# Reading an Interface: A Nanobody Against a Bacillales GRAM Domain Protein

The target is a GRAM domain-containing protein from Bacillales, and the sequence shown may be one domain of it. The binder is a nanobody of 118 residues. Every structure here is a computed model, and every verdict on binding is a prediction drawn from such models, not a laboratory measurement.

Target sequence: MVVSLEVGENFLVEKTPANLFKGLEAVGGHLTITDKRLIFKAHKLNIQGGTTEILFSDIASIDKASTLKIIPNRMIVKMKDGKEYKFVVYKRDKLVQLITDQLQ

Starting binder sequence: QVQLQESGGGLVQPGGSLRLSCIASGRLLNSLLFGWFRQVPGKERTFVSGIDWNNGSTYYVNSVKGRFTISRDRAKNTVYLQMNSLKPEDTAVYYCAAVHLVTDAAYWGQGTQVTVSS

The predicted pose of the binder on its target:
């Protein structure tokens, strides 16, 4: 499935590999970042919740974490309503910076 | 719950190559970072390279970039470390490790000796 942009919306990053963690289990997929939202699409679309959309306006903060305090791979998206999305991503610092720039 | 079996160590001359293998078995492999650590007697284990089992992202310590290549074969549940342009400083016991990406829970292999000398 491809991401359908809204009028005036632009891609910043397309289909970068990512894991979204549900508890202890990784859901593998791709993350797309636009100037409006994050969109995670799971590889296995027949699983309920195969697409996860996060509007920048709903984000309270982005936290960084590292596997073993060595691998800079974790990005935790904390929502204004208290919900969290735990991502493991490629080039974590770059993605966090791109998102943070949009939250201004 | 994850078992790891390393192989491929040995004695090699400077400039030579070795390929390490690590066969994994267990549950939740897609939630794990697989990697290699190395240890010289009297010192702590240090990170060498890792690969996210699920998304394929690779990580290297600076001292091995360009010389070592980590890869995986998901059909064989195996992680490889191709070590080229080996130096005496690479001499160590190399441990395969599997680490949960979020909790840092870790599983270790038995280690395989790599010796680089003339």
């Amino acid at each position: 499935m491809v991401v359908s942009l809204e009028v005036g919306e632009n891609f910043l990053v397309e289909k970068t590999p990512a894991n979204l963690f549900k508890g202890l289990e990784a859901v593998g997929g791709h993350l797309t970042i636009t100037d409006k939202r994050l969109i995670f699409k799971a590889h296995k679309l027949n699983i309920q919740g195969g697409t996860t959309e996060i509007l920048f306006s709903d984000i309270a903060s982005i936290d960084k974490a590292s596997t073993l305090k060595i691998i800079p791979n974790r990005m935790i998206v904390k929502m204004k309503d208290g919900k969290e999305y735990k991502f493991v991503v490629y080039k974590r610092d770059k993605l966090v910076q791109l998102i943070t720039d949009q939250l201004q | 719950q994850v078992q790891l079996q390393e192989s491929g160590g040995g004695l090699v001359q400077p400039g030579g190559s070795l390929r390490l293998s690590c066969i994994a078995s267990g549950r939740l492999l897609n939630s794990l970072l697989f990697g290699w650590f190395r240890q010289v007697p009297g010192k702590e284990r240090t990170f060498v390279s890792g690969i996210d089992w699920n998304n394929g992202s690779t990580y290297y310590v600076n001292s091995v970039k360009g010389r070592f290549t980590i890869s995986r074969d998901r059909a064989k549940n195996t992680v490889y470390l191709q070590m080229n342009s080996l130096k005496p400083e690479d001499t160590a016991v190399y441990y395969c490790a599997a680490v949960h990406l979020v909790t840092d829970a870790a599983y270790w292999g038995q280690g395989t000796q790599v010796t680089v000398s003339s």

Both chains are numbered sequentially from their first residue, so antibody numbering schemes do not apply.

## The starting design

The nanobody reaches the target with all three of its loops and a little framework. In CDR1, binder L28 packs against target E25, S31 hydrogen-bonds to the backbone of target L24 and A26, and L33 rests on target I71. In CDR2, D52 and N54 both hydrogen-bond to target N19, S57 touches target Y90, and Y59 lies on target I71. CDR3 does much of the rest: V99 meets target L68, H100 and L101 pack on target F21, and D104 hydrogen-bonds to the backbone of target L68. Framework residues F37 and F47 add greasy contacts with target L68, I70 and I71.

This design is the first baseline. Each candidate below changes one or two binder residues of the current baseline.

## L28F + N54W

Problem: Two mutations arrive together. In CDR1, L28 packs on target E25; in CDR2, N54 packs on and hydrogen-bonds to target N19. Would the L28F + N54W variant be a stronger or a weaker candidate for binding the target?

Solution: Stronger, it seems, by a clear predicted margin. Both mutations are carried forward into a new baseline. F28 stays on target E25, while W54 spreads over target A18, N19, G28, G29 and H43 and hydrogen-bonds to the backbone of A18 and G29. The larger aromatic surface probably helps, though the pair was not tested separately.

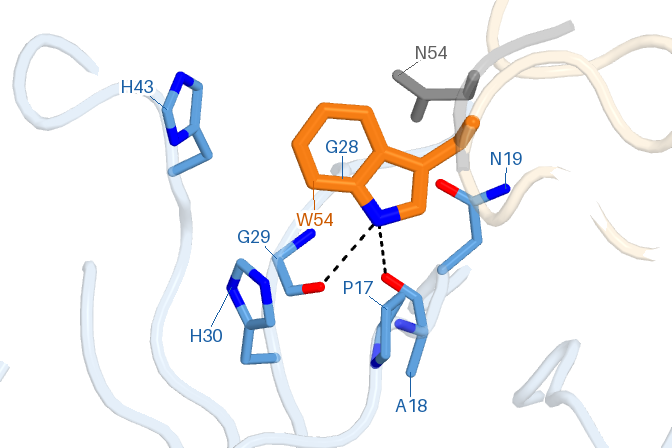
Close-up of N54W beside target P17, A18, N19, G28, G29, H30 and H43, with the old side chain in gray, the new one in orange and the target's residues in blue. Dashes in these pictures mark polar contacts in a single prediction; a bond that most other predictions lack is treated as absent in the text.

## Y59H

Problem: Y59, in CDR2, packs on target I71. What happens to binding in the Y59H variant?

Solution: It likely goes down, and by a lot, so the baseline stands. H59 still packs on target I71, but binder F47 loses its own contact with that residue, and W54 gives up its hydrogen bond to the backbone of target A18. Histidine is smaller and more polar than tyrosine, which may suit a greasy neighbor less well.

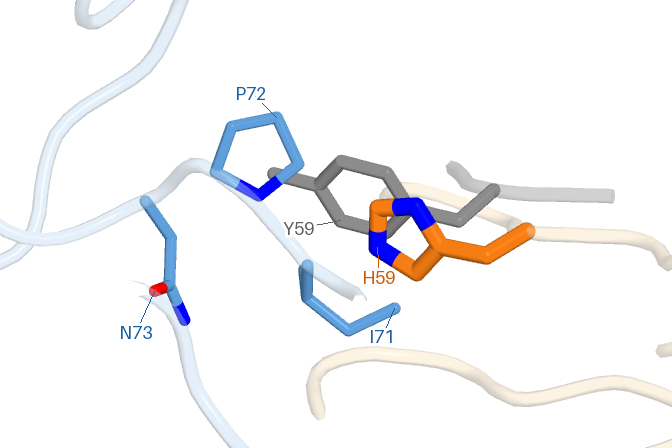
Close-up of Y59H beside target I71, P72 and N73.

## W54D + D104E

Problem: W54, in CDR2, covers target A18, N19, G28, G29 and H43. D104, in CDR3, packs on target L68 and hydrogen-bonds to its backbone. True or false: W54D + D104E strengthens binding to the target.

Solution: False; binding gets much weaker in the prediction, and the baseline is unchanged. E104 keeps the hydrogen bond and adds contact with target T67, whereas D54 only grazes the surface that tryptophan covered. Losing that broad aromatic contact is the likelier cause, but the pair does not prove it.

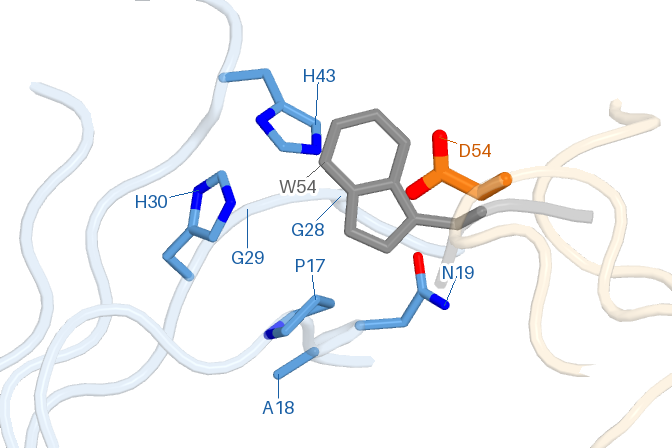
Close-up of W54D beside target P17, A18, N19, G28, G29, H30 and H43.

## S31I

Problem: S31, in CDR1, packs on target F21 and hydrogen-bonds to the backbone of target A26. Could S31I give the binder a tighter hold on the target?

Solution: No, a much looser hold is predicted, and the baseline stays. The model finds no reliable placement for this candidate, so its new contacts cannot be read. Isoleucine is bulkier than serine and has no side-chain group able to hydrogen-bond, a plausible reason for the loss.

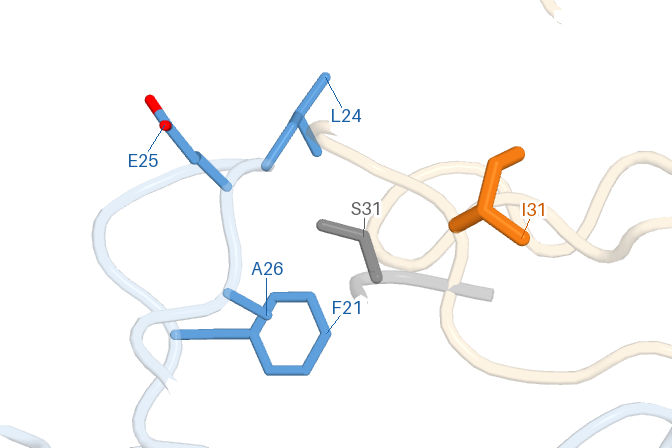
Close-up of S31I, laid onto the earlier design's pose, beside target F21, L24, E25 and A26.

## S31F + D52L

Problem: S31 is as before, touching target F21 and the backbone of A26. D52, in CDR2, sits at the fringe of target N19 and V88. Would the S31F + D52L variant be a stronger or a weaker candidate for binding the target?

Solution: Weaker, it seems, by a large predicted margin; neither mutation is kept. Again the modelled complex does not settle, leaving no trustworthy contacts to compare. Both replacements swap a polar side chain for a larger, greasy one, and F31, like isoleucine, cannot replace serine's hydrogen bond. The share owed to D52L is unknown.

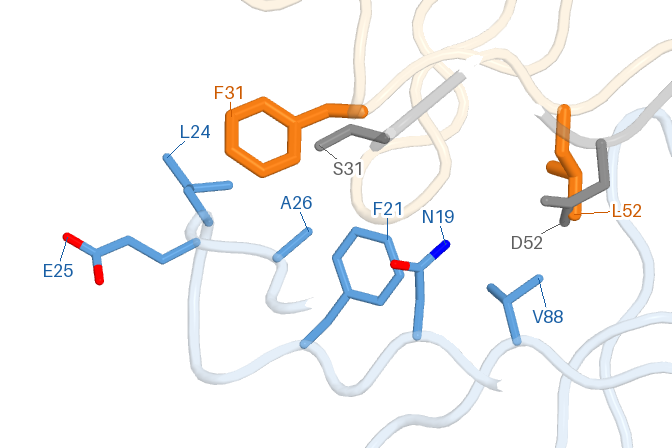
Close-up of S31F and D52L beside target N19, F21, L24, E25, A26 and V88.

## S57Y + T103L

Problem: S57, in CDR2, packs on target Y90. T103, in CDR3, makes only passing contact with target L24. What happens to binding in the S57Y + T103L variant?

Solution: It likely goes down sharply, and the baseline holds. This happens despite new contacts: Y57 reaches target P17 as well as Y90, and L103 packs on target L24. Meanwhile W54 loses its contacts with target A18 and G29. Perhaps the added bulk disturbs the tryptophan's seat, though either mutation could be responsible.

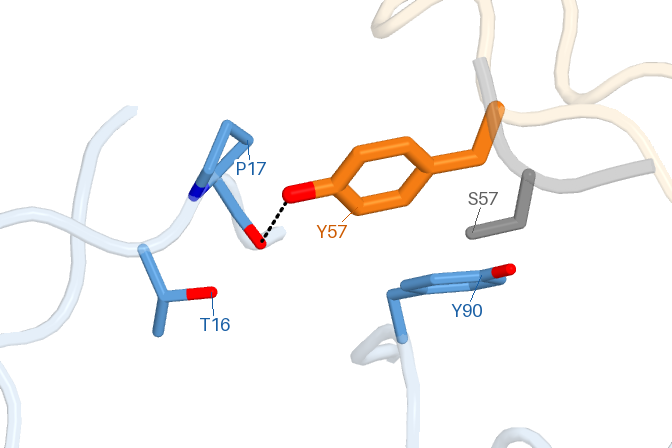
Close-up of S57Y beside target T16, P17 and Y90.

## D104R

Problem: D104, in CDR3, packs on target L68 and hydrogen-bonds to its backbone. Target K69 and R74 are nearby. True or false: D104R strengthens binding to the target.

Solution: False; binding gets far weaker in the prediction, and D104 remains. No dependable pose emerges. The mutation turns a negative charge positive in a neighborhood that already holds positive target residues, so repulsion is a reasonable explanation.

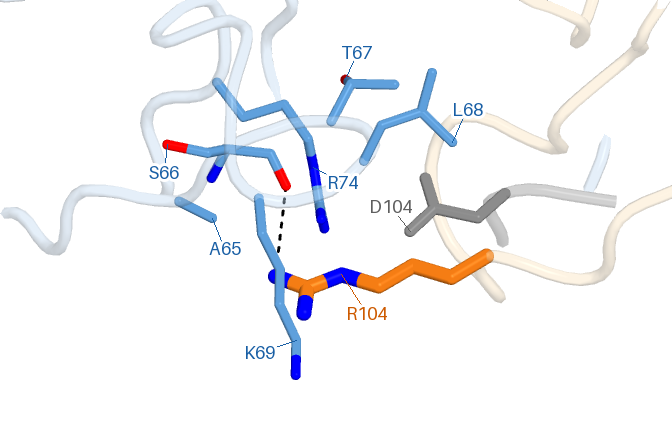
Close-up of D104R beside target A65, S66, T67, L68, K69 and R74.

## F28V + V102P

Problem: F28, in CDR1, packs on target E25. V102, in CDR3, packs on target F21 and R74. Could F28V + V102P give the binder a tighter hold on the target?

Solution: No, a much looser hold is expected, and the baseline keeps both residues. V28 has no lasting contact with the target. P102 touches F21, L24, E25 and A26, and binder D104 even forms a salt bridge with target R74. Against those gains, S31 loses its hydrogen bond to the backbone of A26, which may matter, but the contacts do not fully explain so large a drop.

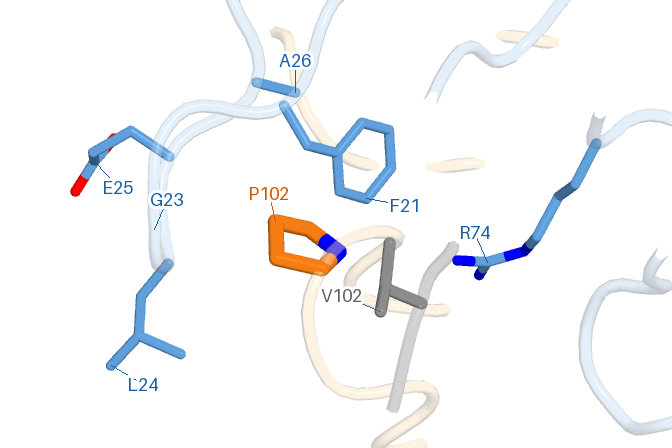
Close-up of V102P beside target F21, G23, L24, E25, A26 and R74.

## S57T

Problem: S57, in CDR2, packs on target Y90. Threonine is a near relative, with one extra methyl group. Would the S57T variant be a stronger or a weaker candidate for binding the target?

Solution: Weaker, it seems: a plain predicted loss, though not among the most severe. The baseline retains serine. T57 still packs on target Y90, so the listed contacts give no reason. The slightly larger side chain may fit less comfortably.

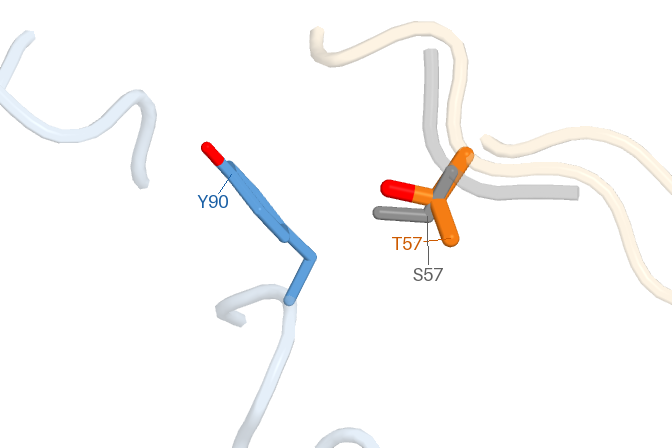
Close-up of S57T beside target Y90.

## H100L + D104E

Problem: Both mutations lie in CDR3. H100 packs on target F21 and L24 and hydrogen-bonds to the backbone of L24. D104 packs on target L68 and hydrogen-bonds to its backbone. What happens to binding in the H100L + D104E variant?

Solution: It likely goes up, by a clear margin, and both mutations join the baseline. L100 has no settled contact with the target. E104 keeps the hydrogen bond, adds packing on T67, and forms a salt bridge with R74. That pairing of opposite charges is a likely contributor, but the test does not separate it from H100L.

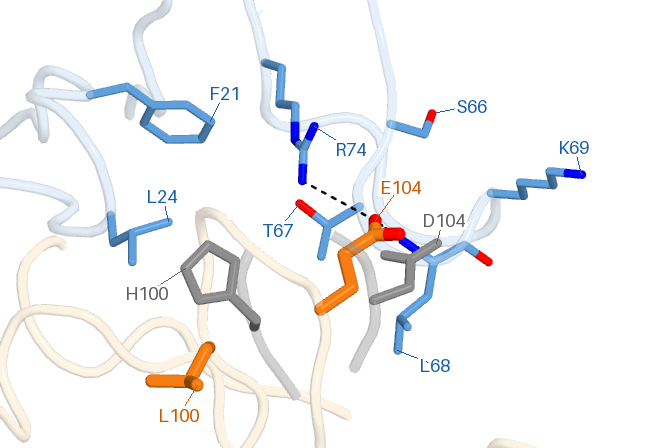
Close-up of H100L and D104E beside target F21, L24, S66, T67, L68, K69 and R74.

## S57E + T103W

Problem: In the new baseline, S57 of CDR2 lies only loosely near target V89, Y90 and K91, and T103 of CDR3 just reaches target L24. True or false: S57E + T103W strengthens binding to the target.

Solution: False; binding gets much weaker in the prediction, and neither mutation is kept. The model cannot place the binder reliably. Both new side chains are larger than those they replace, so crowding is possible, but the two effects cannot be told apart.

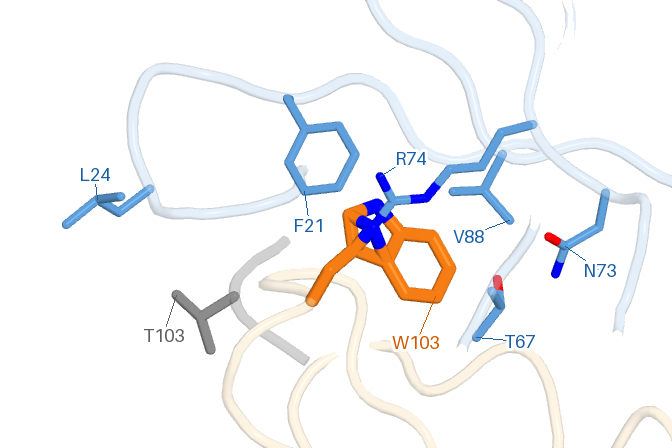
Close-up of T103W beside target F21, L24, T67, N73, R74 and V88.

## W54D + E104G

Problem: W54, in CDR2, now covers target P17, A18, N19, G28, G29, H30 and H43, and hydrogen-bonds to the backbone of A18 and G29. E104, in CDR3, holds the backbone of target L68 and a salt bridge to R74. Could W54D + E104G give the binder a tighter hold on the target?

Solution: No, a far looser hold is predicted, and the baseline stays. The modelled pose is no longer dependable. One mutation removes a broad aromatic surface and the other removes a charged side chain altogether, so a loss is unsurprising, even if its division between them is unknown.

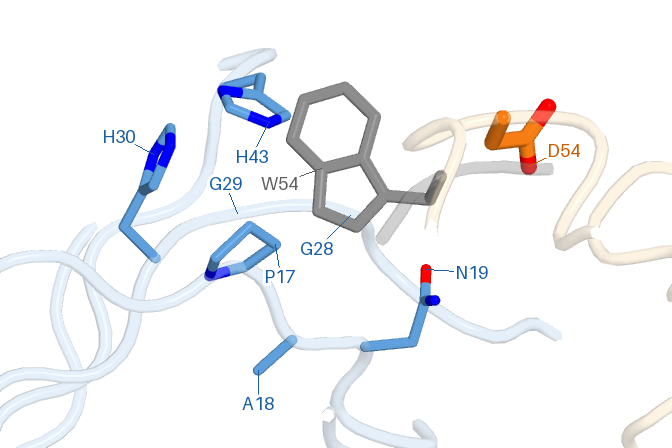
Close-up of W54D beside target P17, A18, N19, G28, G29, H30 and H43.

## S31L + V102G

Problem: S31, in CDR1, packs on target A26 and hydrogen-bonds to its backbone. V102, in CDR3, packs on target F21, L24, E25 and A26. Would the S31L + V102G variant be a stronger or a weaker candidate for binding the target?

Solution: Weaker, it seems, by a wide predicted margin, so the baseline is untouched. The binder shifts on the target. L31 now packs on P17, A18, N19 and Y90, while G102 offers only backbone hydrogen bonds to T67 and R74. W54 loses its contacts with A18. Removing serine's hydrogen bond and valine's greasy side chain could each contribute.

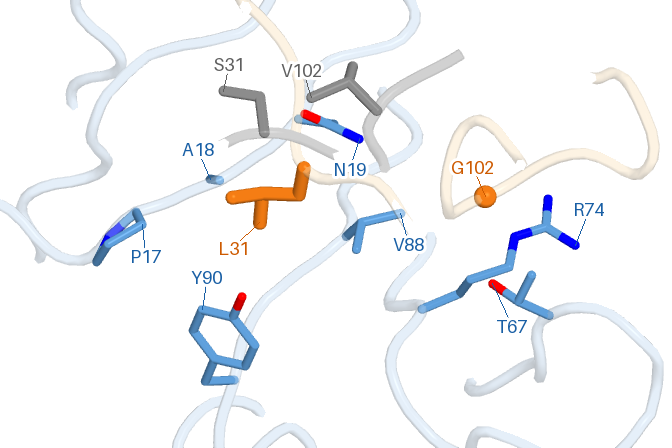
Close-up of S31L and V102G, with the old binder laid onto the new pose, beside target P17, A18, N19, T67, R74, V88 and Y90.

## L33N + S57I

Problem: L33, in CDR1, packs on target I71. S57, in CDR2, skims target V89, Y90 and K91. What happens to binding in the L33N + S57I variant?

Solution: It likely goes down a great deal, and the baseline keeps both residues. No credible pose is left to inspect. Asparagine is polar and a poor match for greasy I71, which may explain part of the fall; the larger side chain at 57 may add to it.

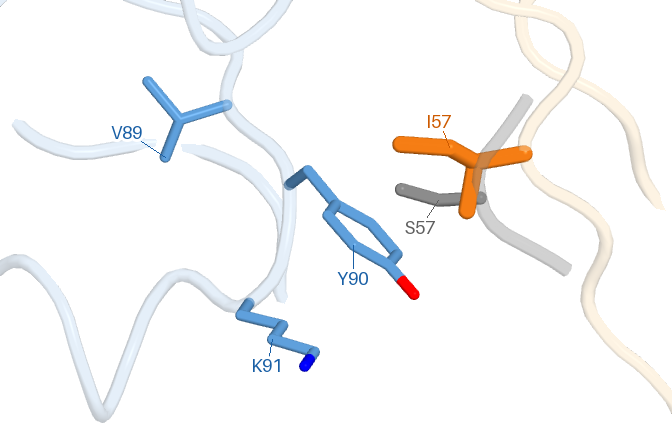
Close-up of S57I beside target V89, Y90 and K91.

## S57R + L101I

Problem: S57 is still loosely placed near target V89, Y90 and K91. L101, in CDR3, packs on target A26 and V88, and its backbone hydrogen-bonds to R74. True or false: S57R + L101I strengthens binding to the target.

Solution: False; binding gets much weaker in the prediction, and both mutations are dropped. The placement is again unreliable. Arginine is far bulkier than serine, while isoleucine merely rearranges leucine's greasy bulk. Which change does the harm remains open.

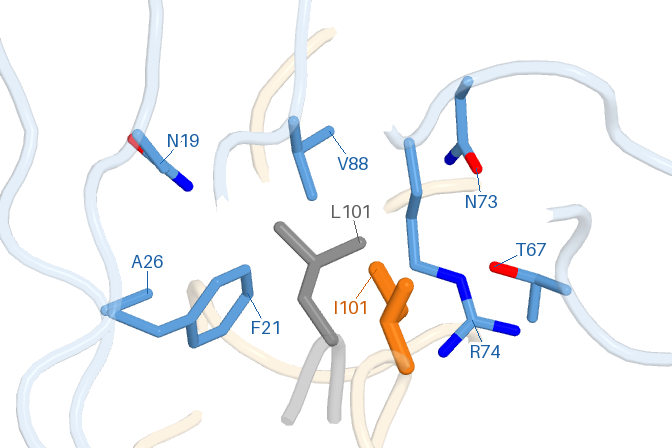
Close-up of L101I beside target N19, F21, A26, T67, N73, R74 and V88.

## L29S

Problem: L29, in CDR1, has no lasting contact with the target. Could L29S give the binder a tighter hold on the target?

Solution: No, a much looser hold is expected, and leucine stays. S29 does not touch the target either, yet its neighbors suffer: N30 loses a backbone hydrogen bond to target N19, and S31 loses its bond to the backbone of A26. Greasy L29 probably helps support the loop from within the binder.

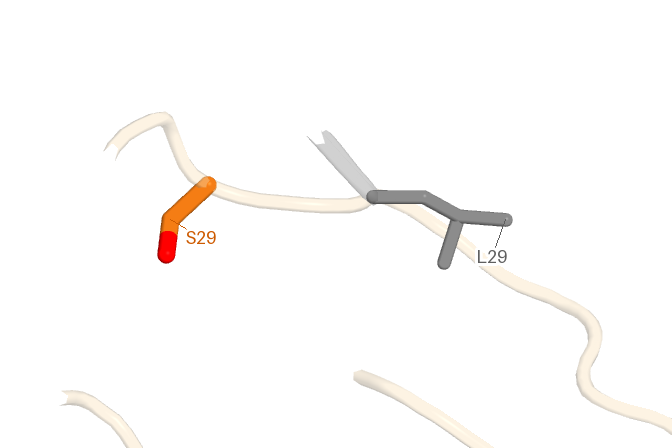
Close-up of L29S, with the old binder laid onto the new pose and no target residue close enough to be drawn.

## Y59H, on the current baseline

Problem: The same mutation returns in a changed setting. Y59, in CDR2, now packs on target P72 as well as I71. Would the Y59H variant be a stronger or a weaker candidate for binding the target?

Solution: Neither; it seems equivalent in the prediction, and the baseline keeps tyrosine. H59 holds on to I71 but loses P72. The earlier large penalty does not recur, so the cost of histidine appears to depend on the surrounding residues, in a way the contacts do not explain.

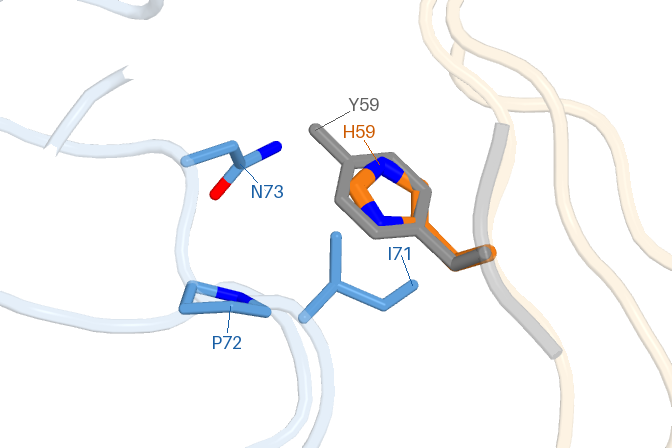
Close-up of Y59H beside target I71, P72 and N73.

## S31Y

Problem: S31, in CDR1, packs on target A26 and hydrogen-bonds to its backbone. Tyrosine also carries a hydroxyl group, but on a much larger side chain. What happens to binding in the S31Y variant?

Solution: It likely goes down steeply, and serine stays in the baseline. Y31 packs on target A26 and V27, but the hydrogen bond to the A26 backbone is gone. Having a hydroxyl is evidently not enough in the model; tyrosine's size probably prevents it from standing in for serine.

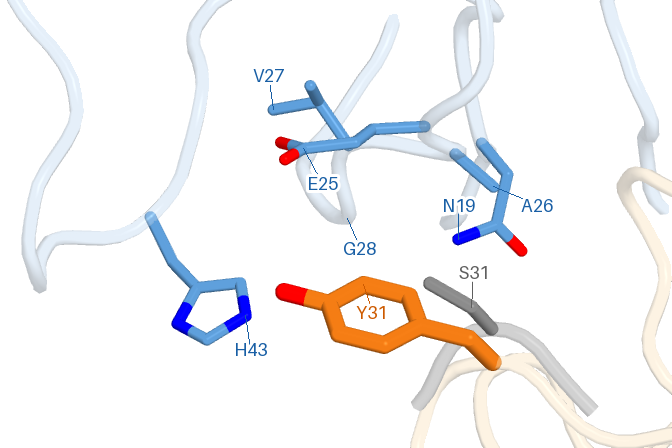
Close-up of S31Y beside target N19, E25, A26, V27, G28 and H43.

## S57G

Problem: S57, in CDR2, lies lightly against target V89, Y90 and K91. Glycine removes the side chain entirely. True or false: S57G strengthens binding to the target.

Solution: True, binding improves by a clear predicted margin, and G57 enters the baseline. The contacts alone would not suggest it: G57 only brushes Y90, W54 loses N19, and N55 loses Y90. Less bulk at this spot may simply suit the interface.

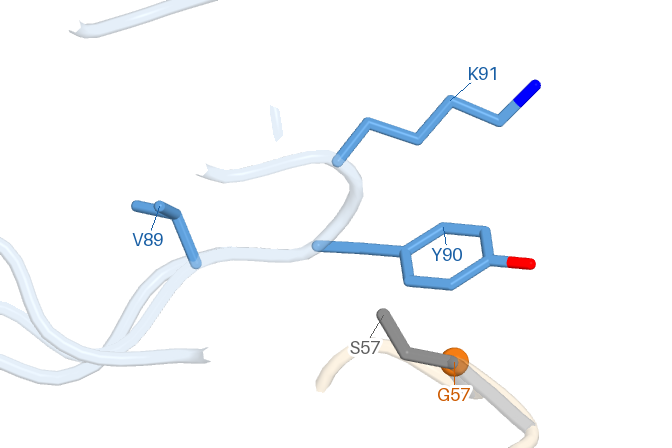
Close-up of S57G beside target V89, Y90 and K91.

## The best design

The overall best candidate is the last baseline, which carries L28F, N54W, S57G, H100L and D104E. It is predicted to bind far better than the starting design, with a confidently modelled interface.

Final binder sequence: QVQLQESGGGLVQPGGSLRLSCIASGRFLNSLLFGWFRQVPGKERTFVSGIDWWNGGTYYVNSVKGRFTISRDRAKNTVYLQMNSLKPEDTAVYYCAAVLLVTEAAYWGQGTQVTVSS

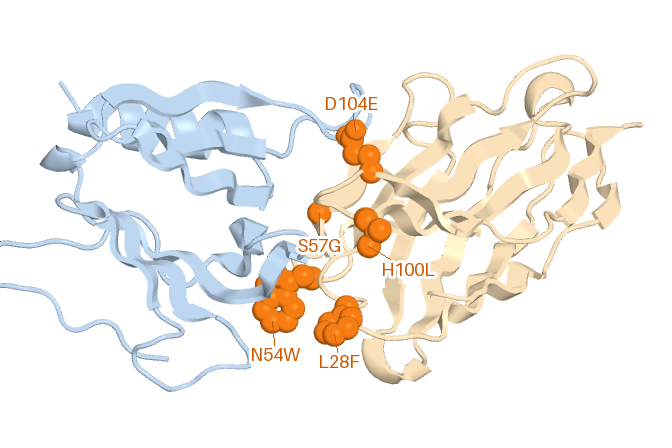
The whole final complex, with the target in pale blue, the binder in pale orange, and the side chains that differ from the start as orange spheres.

## What this target wants from a binder

The predictions favor a broad aromatic side chain at binder position 54, where tryptophan covers target P17, A18, G28, G29, H30 and H43. Aspartate there accompanied large losses twice, each time with a second mutation.

Position 31 favors small, polar serine, which hydrogen-bonds to the backbone of target A26. Isoleucine and tyrosine each failed alone, and phenylalanine and leucine failed in pairs. Position 57 favors very little side chain: glycine improved on serine, threonine alone was worse, and every larger residue came with a large loss, though always alongside another mutation.

Position 104 favors a negative charge near target R74. Arginine alone was strongly unfavorable; glutamate looks good, but it entered with H100L.

Greasy residues at 33, 47, 99, 101 and 102 meet target I71, I70, L68, V88, F21 and their neighbors. Keeping them is sensible, although 47 and 99 were never varied and the others changed only in pairs. L29 deserves protection even without touching the target. Tyrosine at 59 is a cautious choice, since histidine was harmful in one setting and neutral in another.

Above all, the predictions warn against judging a mutation by contacts gained: S57Y + T103L added several and fared badly, while S57G lost some and fared well.